Q: A lone tryptophan begins a helix in the site of interest on the target, a DUF1016 family protein from Bacteroides.

The target sequence is: MNMPDNCRYVSRKLRIGICDDPDPAKNPAYLAEFDETQWIGIIENPRTKNIGFYAIDHYLRFKKNQRQCDGLLHYENKLIFVELKDRQATGWLGDGCKQLIATIMYFKENSSLKNFNVVTACICNKQRPFFHSNYSASVQEFKDITGVKLQVQQVINIE

The starting design, an 82-residue minibinder, is: ETELEKMMKKIFKTIKKIVKLLLKNGVSIETLRKMGKKLYKKGKKKAGDDKEARLIVAEVYDGFLEYADKKEEEQEEEEKKQ

How do they meet?

A: The complexes are computed models, and the binding outcomes are predictions drawn from them, not measurements. The binder's first helix lays Glu5, Met8 and Phe12 against a target loop carrying Arg87, Thr90 and Gly91. Its third helix spans the target helices bearing Gly94 and Lys98 on one side and Ala137, Glu141 and Ile145 on the other. Each step alters the best binder so far, called the reference, and is compared with it.

Q: What's the predicted binding outcome of p.Lys51Ile?

A: A large improvement, and this becomes the reference. Both side chains reach from the third helix to target Ile145, but isoleucine offers a wholly nonpolar surface, which probably suits that partner better. Binder Leu55 also gains contact with target Lys98, and binder Ala58 with target Ser138.

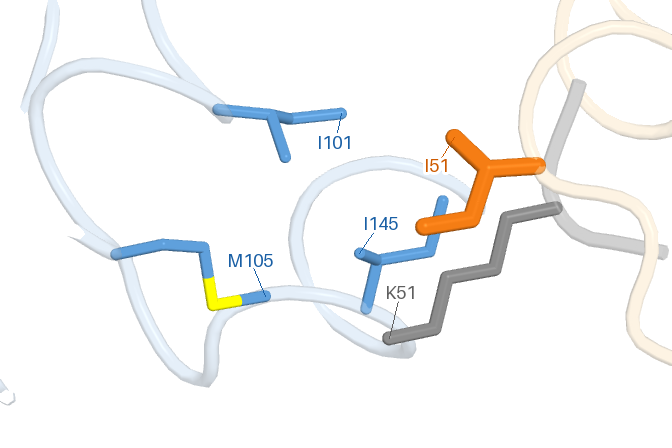
The p.Lys51Ile substitution, with the old side chain gray, the new one orange, and target Ile101, Met105 and Ile145 blue. Only one of the repeated predictions is pictured each time, with dashes for its possible hydrogen bonds; only those that persist from model to model count as bonds in the text.

Q: Is p.Tyr61Lys expected to improve binding, or is it a liability?

A: It's a serious predicted liability. Either residue only grazes target Ala137 from the third helix. Binder Glu59 loses its hold on target Leu93, though contacts form elsewhere. These shifts hardly explain so large a drop; lysine may disturb the binder's own packing.

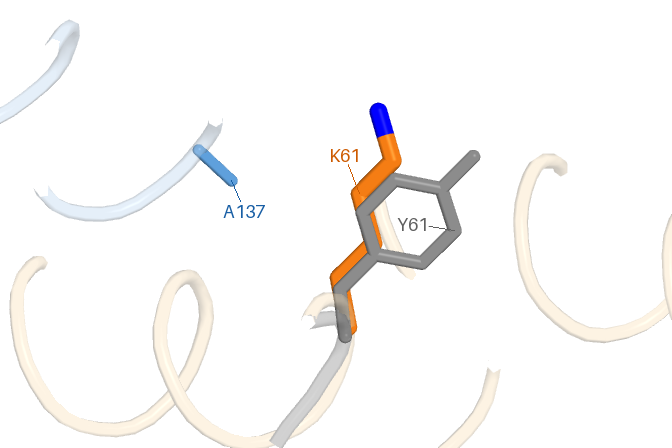
The p.Tyr61Lys substitution beside target Ala137.

Q: Hypothetically, would p.Tyr61Met make binding worse or better?

A: Neither, by prediction, so the reference stays. Methionine rests more fully against target Ala137 than tyrosine does, without benefit. Set beside lysine, this suggests that the position prefers an uncharged, largely nonpolar side chain but needs no ring.

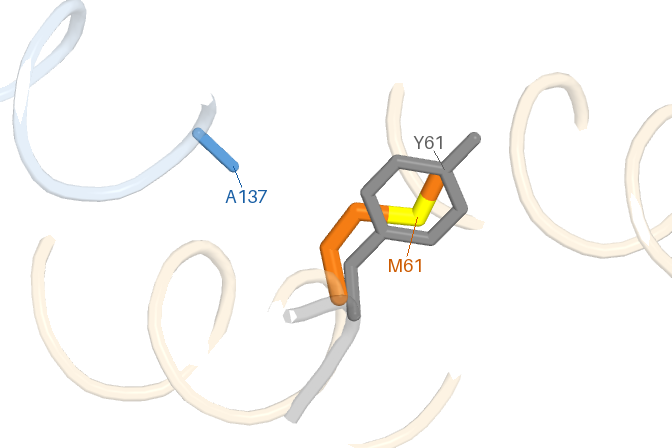
The p.Tyr61Met substitution beside target Ala137.

Q: What's the modelled effect of p.Tyr40Leu with p.Glu59Trp?

A: Negative, and strongly so. In the reference, second-helix Tyr40 touches target Ala137, while third-helix Glu59 hydrogen-bonds to the target backbone at Gly91, Leu93 and Gly94. The variant cannot be placed reliably. Tryptophan plausibly fits that polar spot badly, but either substitution could be responsible.

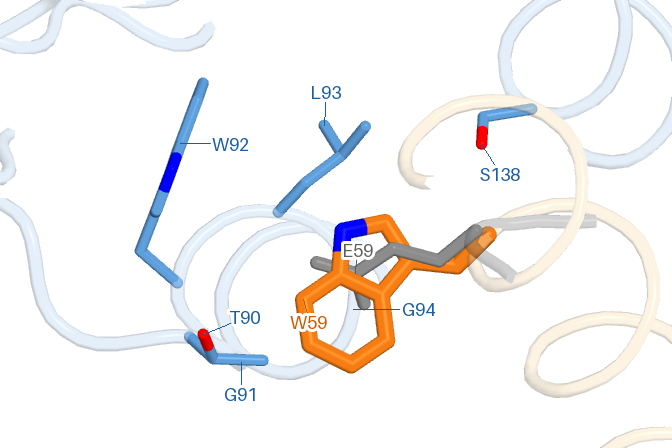
The p.Glu59Trp substitution with target Thr90 through Gly94 and Ser138.

Q: Does p.Leu4Asp with p.Phe12Val favour binding or disfavour it?

A: Neither, the prediction suggests, and the pair is not kept. In the first helix, Leu4 lies against target Gly94 and Asp95. Binder Asp4 sits near the like charge of Asp95 but forms a salt bridge to target Lys98, while binder Glu52 switches from that lysine to target Arg67. The smaller Val12 nearly loses touch with target Thr90. Gains and losses may cancel.

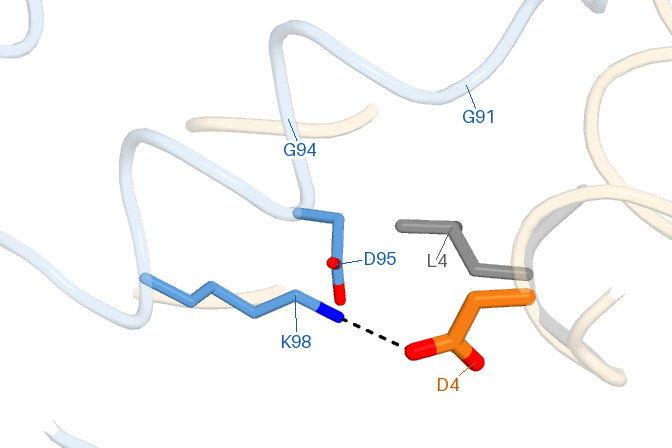
The p.Leu4Asp substitution with target Gly91, Gly94, Asp95 and Lys98.

Q: What does p.Glu59Gln do to complex formation?

A: Complex formation is predicted to be disfavoured. Glutamine keeps the backbone hydrogen bond to target Gly94 but loses the bonds and packing at target Gly91 and Leu93. The side chains are similar in size, so the likely advantage of glutamate is its carboxylate, a strong acceptor for backbone NH groups.

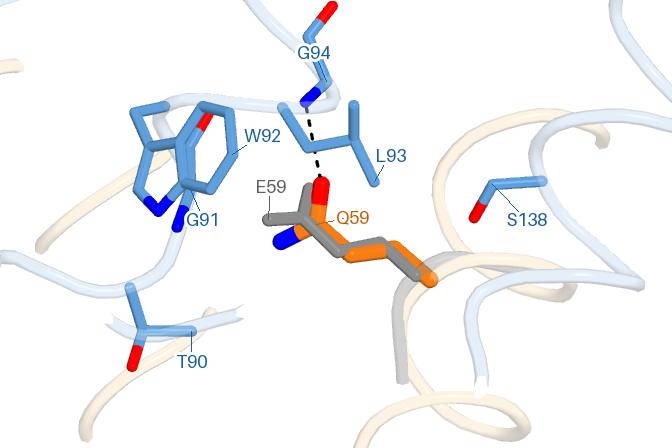
The p.Glu59Gln substitution with target Thr90 through Gly94 and Ser138.

Q: What's the binding outcome of p.Phe12Met with p.Glu52Arg?

A: A predicted reduction. Binder Met12 only brushes target Thr90, where phenylalanine packs. In the third helix, Arg52 replaces a salt bridge to target Lys98 with a nearby like charge. Repulsion is a reasonable suspect, though this step cannot separate the substitutions.

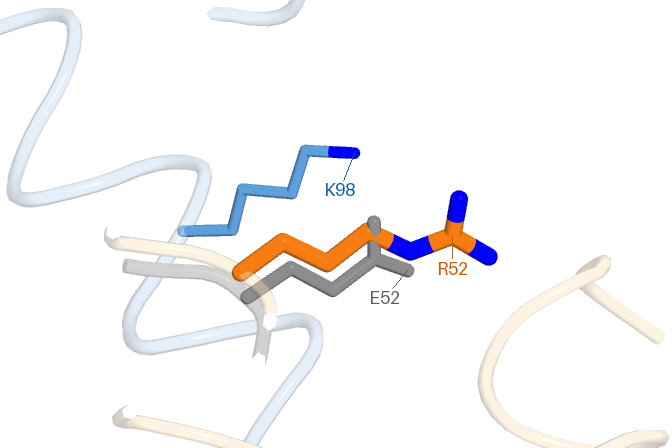
The p.Glu52Arg substitution beside target Lys98.

Q: Does p.Ala58Lys with p.Leu65His improve binding, or is it a liability?

A: It's a major liability in the prediction. Both lie in the third helix, where Ala58 sits against target Ala137 and Ser138, and Leu65 just reaches target Asn134. No dependable arrangement emerges for the variant. A long lysine may not fit where alanine does, but histidine could contribute too.

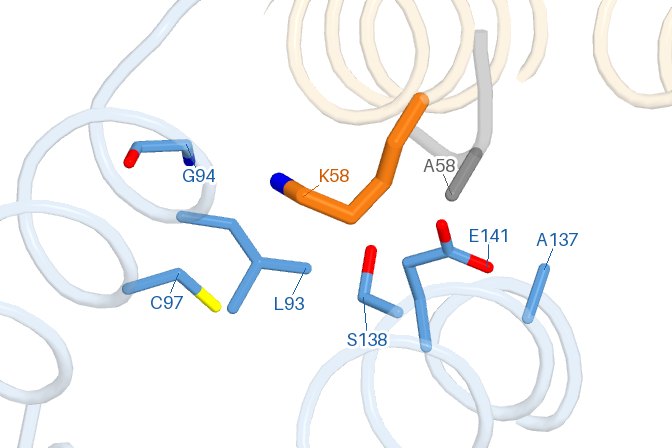
The p.Ala58Lys substitution with target residues including Leu93, Ala137, Ser138 and Glu141.

Q: Would p.Glu66Lys make this a worse binder or a better one?

A: Neither, as modelled, and it is not kept. A salt bridge from the third helix to target Arg128 gives way to neighbouring like charges, while lysine packs against target Asn134. Binder Glu59 also loses contact with target Leu93. The bridge appears dispensable.

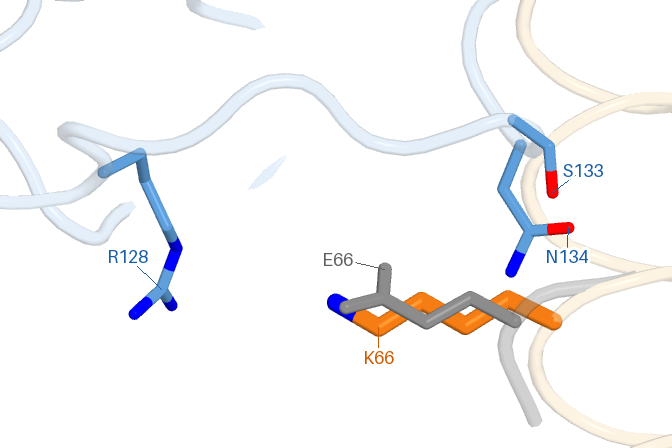
The p.Glu66Lys substitution with target Arg128, Ser133 and Asn134.

Q: What's the effect of p.Leu4Tyr with p.Glu66Asn?

A: Positive, by prediction, and both join Ile51 in the new reference. Binder Tyr4 keeps leucine's contacts with target Gly94 and Asp95 and extends to Gly91 and Lys98. Glycines leave the backbone exposed, which may suit a flat ring. Binder Asn66 trades the bridge to target Arg128 for packing against Asn134, and binder Thr2 now meets target Asp95. Neither substitution can take sole credit.

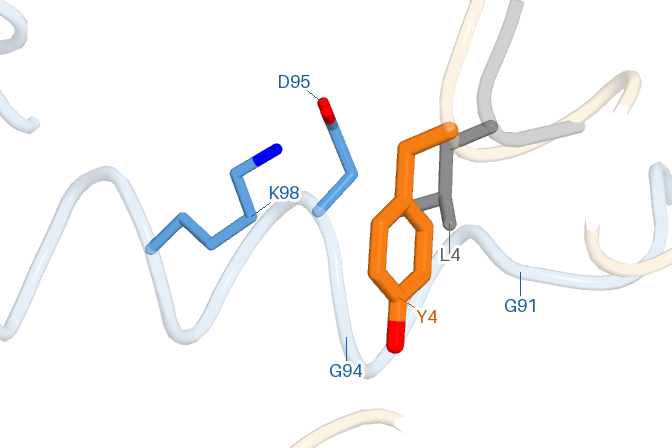
The p.Leu4Tyr substitution with target Gly91, Gly94, Asp95 and Lys98.

Q: Does p.Lys81Asn favour predicted binding or disfavour it?

A: Neither, it seems, so the reference stands. At this far end of the third helix, neither residue makes lasting contact with the target.

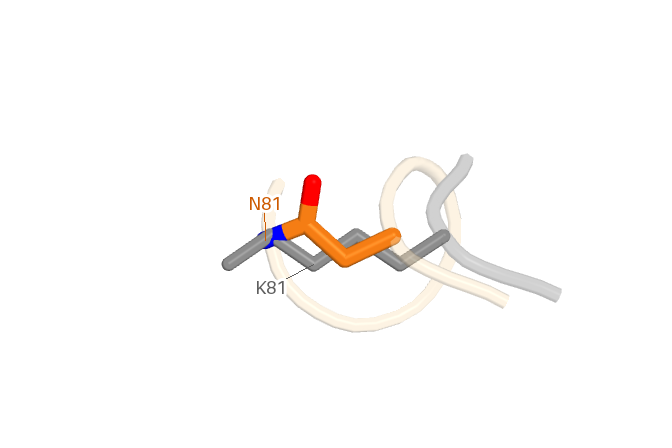
The p.Lys81Asn substitution, with no target residue near enough to draw.

Q: What is predicted for complex formation with p.Glu1Pro?

A: It is expected to be essentially unaffected, and proline is not kept. Both residues, in the binder's opening loop, only skim target Arg87, so there is probably little to lose.

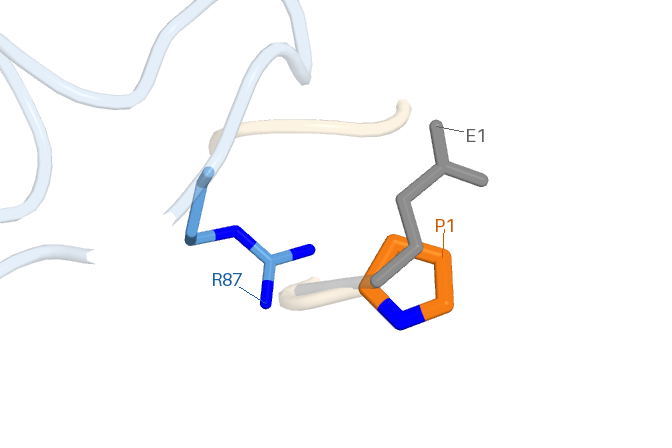
The p.Glu1Pro substitution beside target Arg87.

Q: What's the binding outcome of p.Tyr4Trp with p.Glu59Tyr?

A: A computed reduction. Binder Trp4 retains tyrosine's packing and adds a backbone hydrogen bond to target Gly91. Binder Tyr59 bonds to the target backbone at Gly91 instead of Gly94 and spreads to Tyr135. Meanwhile binder Met8 loses target Thr90, and binder Leu55 loses target Ile101. The added bulk may unseat these neighbours, and the missing carboxylate may matter too.

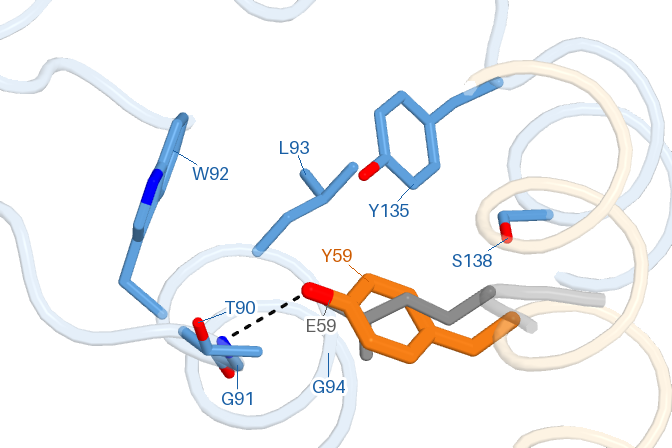
The p.Glu59Tyr substitution with target Thr90 through Gly94, Tyr135 and Ser138.

Q: Does p.Phe12Met alone improve binding, or is it a liability?

A: Neither; it's predicted to be neutral, and phenylalanine stays. Both side chains lie against target Thr90. This points toward p.Glu52Arg as the trouble in the earlier pair, although the reference has since changed.

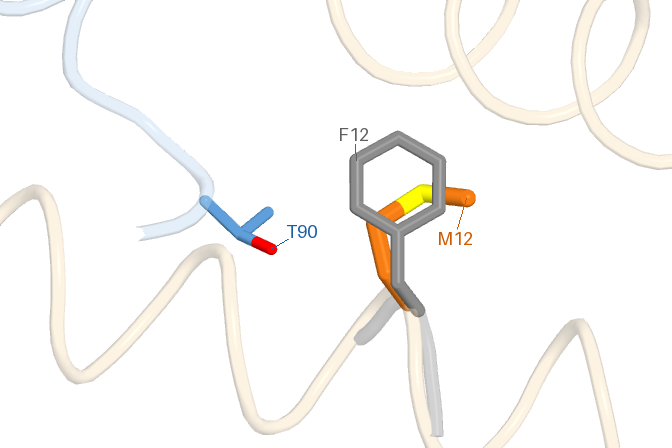
The p.Phe12Met substitution beside target Thr90.

Q: Hypothetically, would p.Glu5Gln with p.Asn66Ser make binding worse or better?

A: Neither better nor worse in the models, leaving the reference unchanged. Binder Gln5 still touches target Gly91 but loses both the salt bridge to target Arg87 and the charge conflict with Asp95, perhaps an even trade. Binder Ser66 replaces packing against target Asn134 with hydrogen bonds to its backbone and to target Ser133.

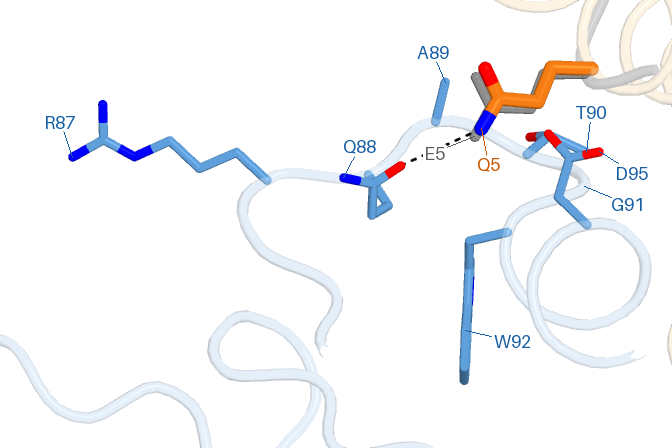
The p.Glu5Gln substitution with target Arg87 through Trp92 and Asp95.

Q: What's the predicted effect of p.Tyr4Leu with p.Ile51Glu?

A: Negative. Binder Leu4 gives up target Gly91 and Lys98, while binder Glu51 keeps target Ile145 but loses Ile101, which isoleucine reaches in this reference. Binder Thr2, Arg54 and Leu55 also shed contacts. Losing the ring and placing a charge on a nonpolar patch could each contribute.

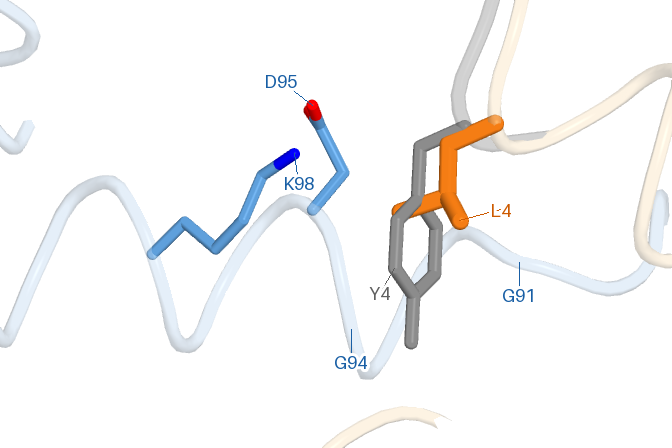
The p.Tyr4Leu substitution with target Gly91, Gly94, Asp95 and Lys98.

Q: Does p.Glu5Asp with p.Ala58Leu favour binding or disfavour it?

A: It strongly disfavours predicted binding. The shorter Asp5 has no stable contact with the target, Leu58 adds target Ser138 to alanine's partners Ala137 and Glu141, and the binder shifts. New salt bridges form, but binder Tyr4 leaves target Gly91 and Gly94. Leucine may wedge the surfaces out of register, though it is not tested alone.

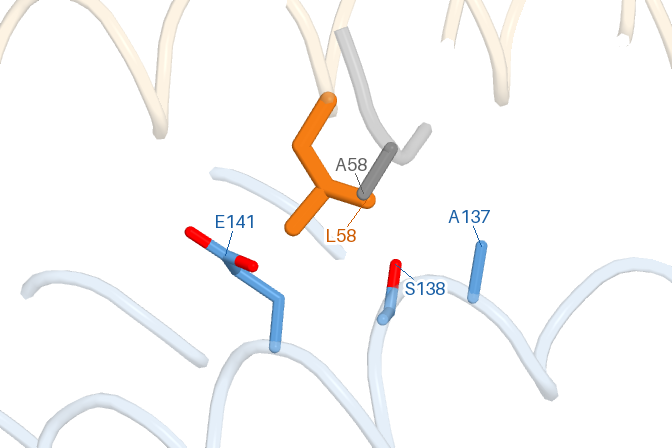
The p.Ala58Leu substitution with target Ala137, Ser138 and Glu141.

Q: How does p.Met8Tyr with p.Asn66Ser affect complex formation?

A: The pair is predicted to leave it about the same and is not kept. In the first helix, Tyr8 covers target Thr90 and Gly91 as methionine does, though binder Phe12 loses Thr90. Binder Ser66 here only grazes target His132 and Asn134, so its earlier hydrogen bonds seem to depend on context.

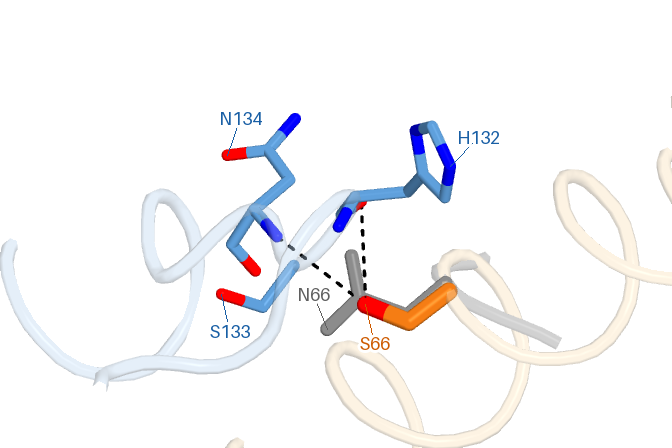
The p.Asn66Ser substitution with target His132, Ser133 and Asn134.

Q: Which design is best overall?

A: The one carrying p.Leu4Tyr, p.Lys51Ile and p.Glu66Asn, which is predicted to bind far better than the start, with a confidently modelled interface.

Its sequence is: ETEYEKMMKKIFKTIKKIVKLLLKNGVSIETLRKMGKKLYKKGKKKAGDDIEARLIVAEVYDGFLNYADKKEEEQEEEEKKQ

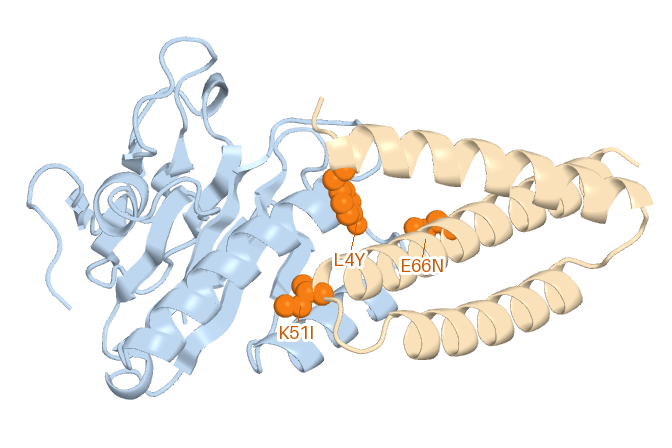
The final complex, with the target pale blue, the binder pale orange, and side chains that differ from the start as orange spheres.

Q: What does this target want from a binder?

A: The predictions favour a nonpolar side chain at binder position 51, against target Ile101 and Ile145, and glutamate at binder position 59, facing the target backbone around Gly94. Paired substitutions suggest, less firmly, tyrosine at binder position 4 over the target's glycines, a small residue at 58, and an acid at 52 near target Lys98. Binder Arg54, Leu55 and Asp62 supply a salt bridge, nonpolar packing and hydrogen bonds respectively, but are never varied.

Binder positions 1, 8, 12, 66 and 81 appear more tolerant. The predictions argue against lysine at 61 and replacing Glu59, and probably against charge at 51, arginine at 52 and bulk at 58. They favour side chains that fit without displacing their neighbours, since a larger residue can touch more of the target while the design as a whole fares worse.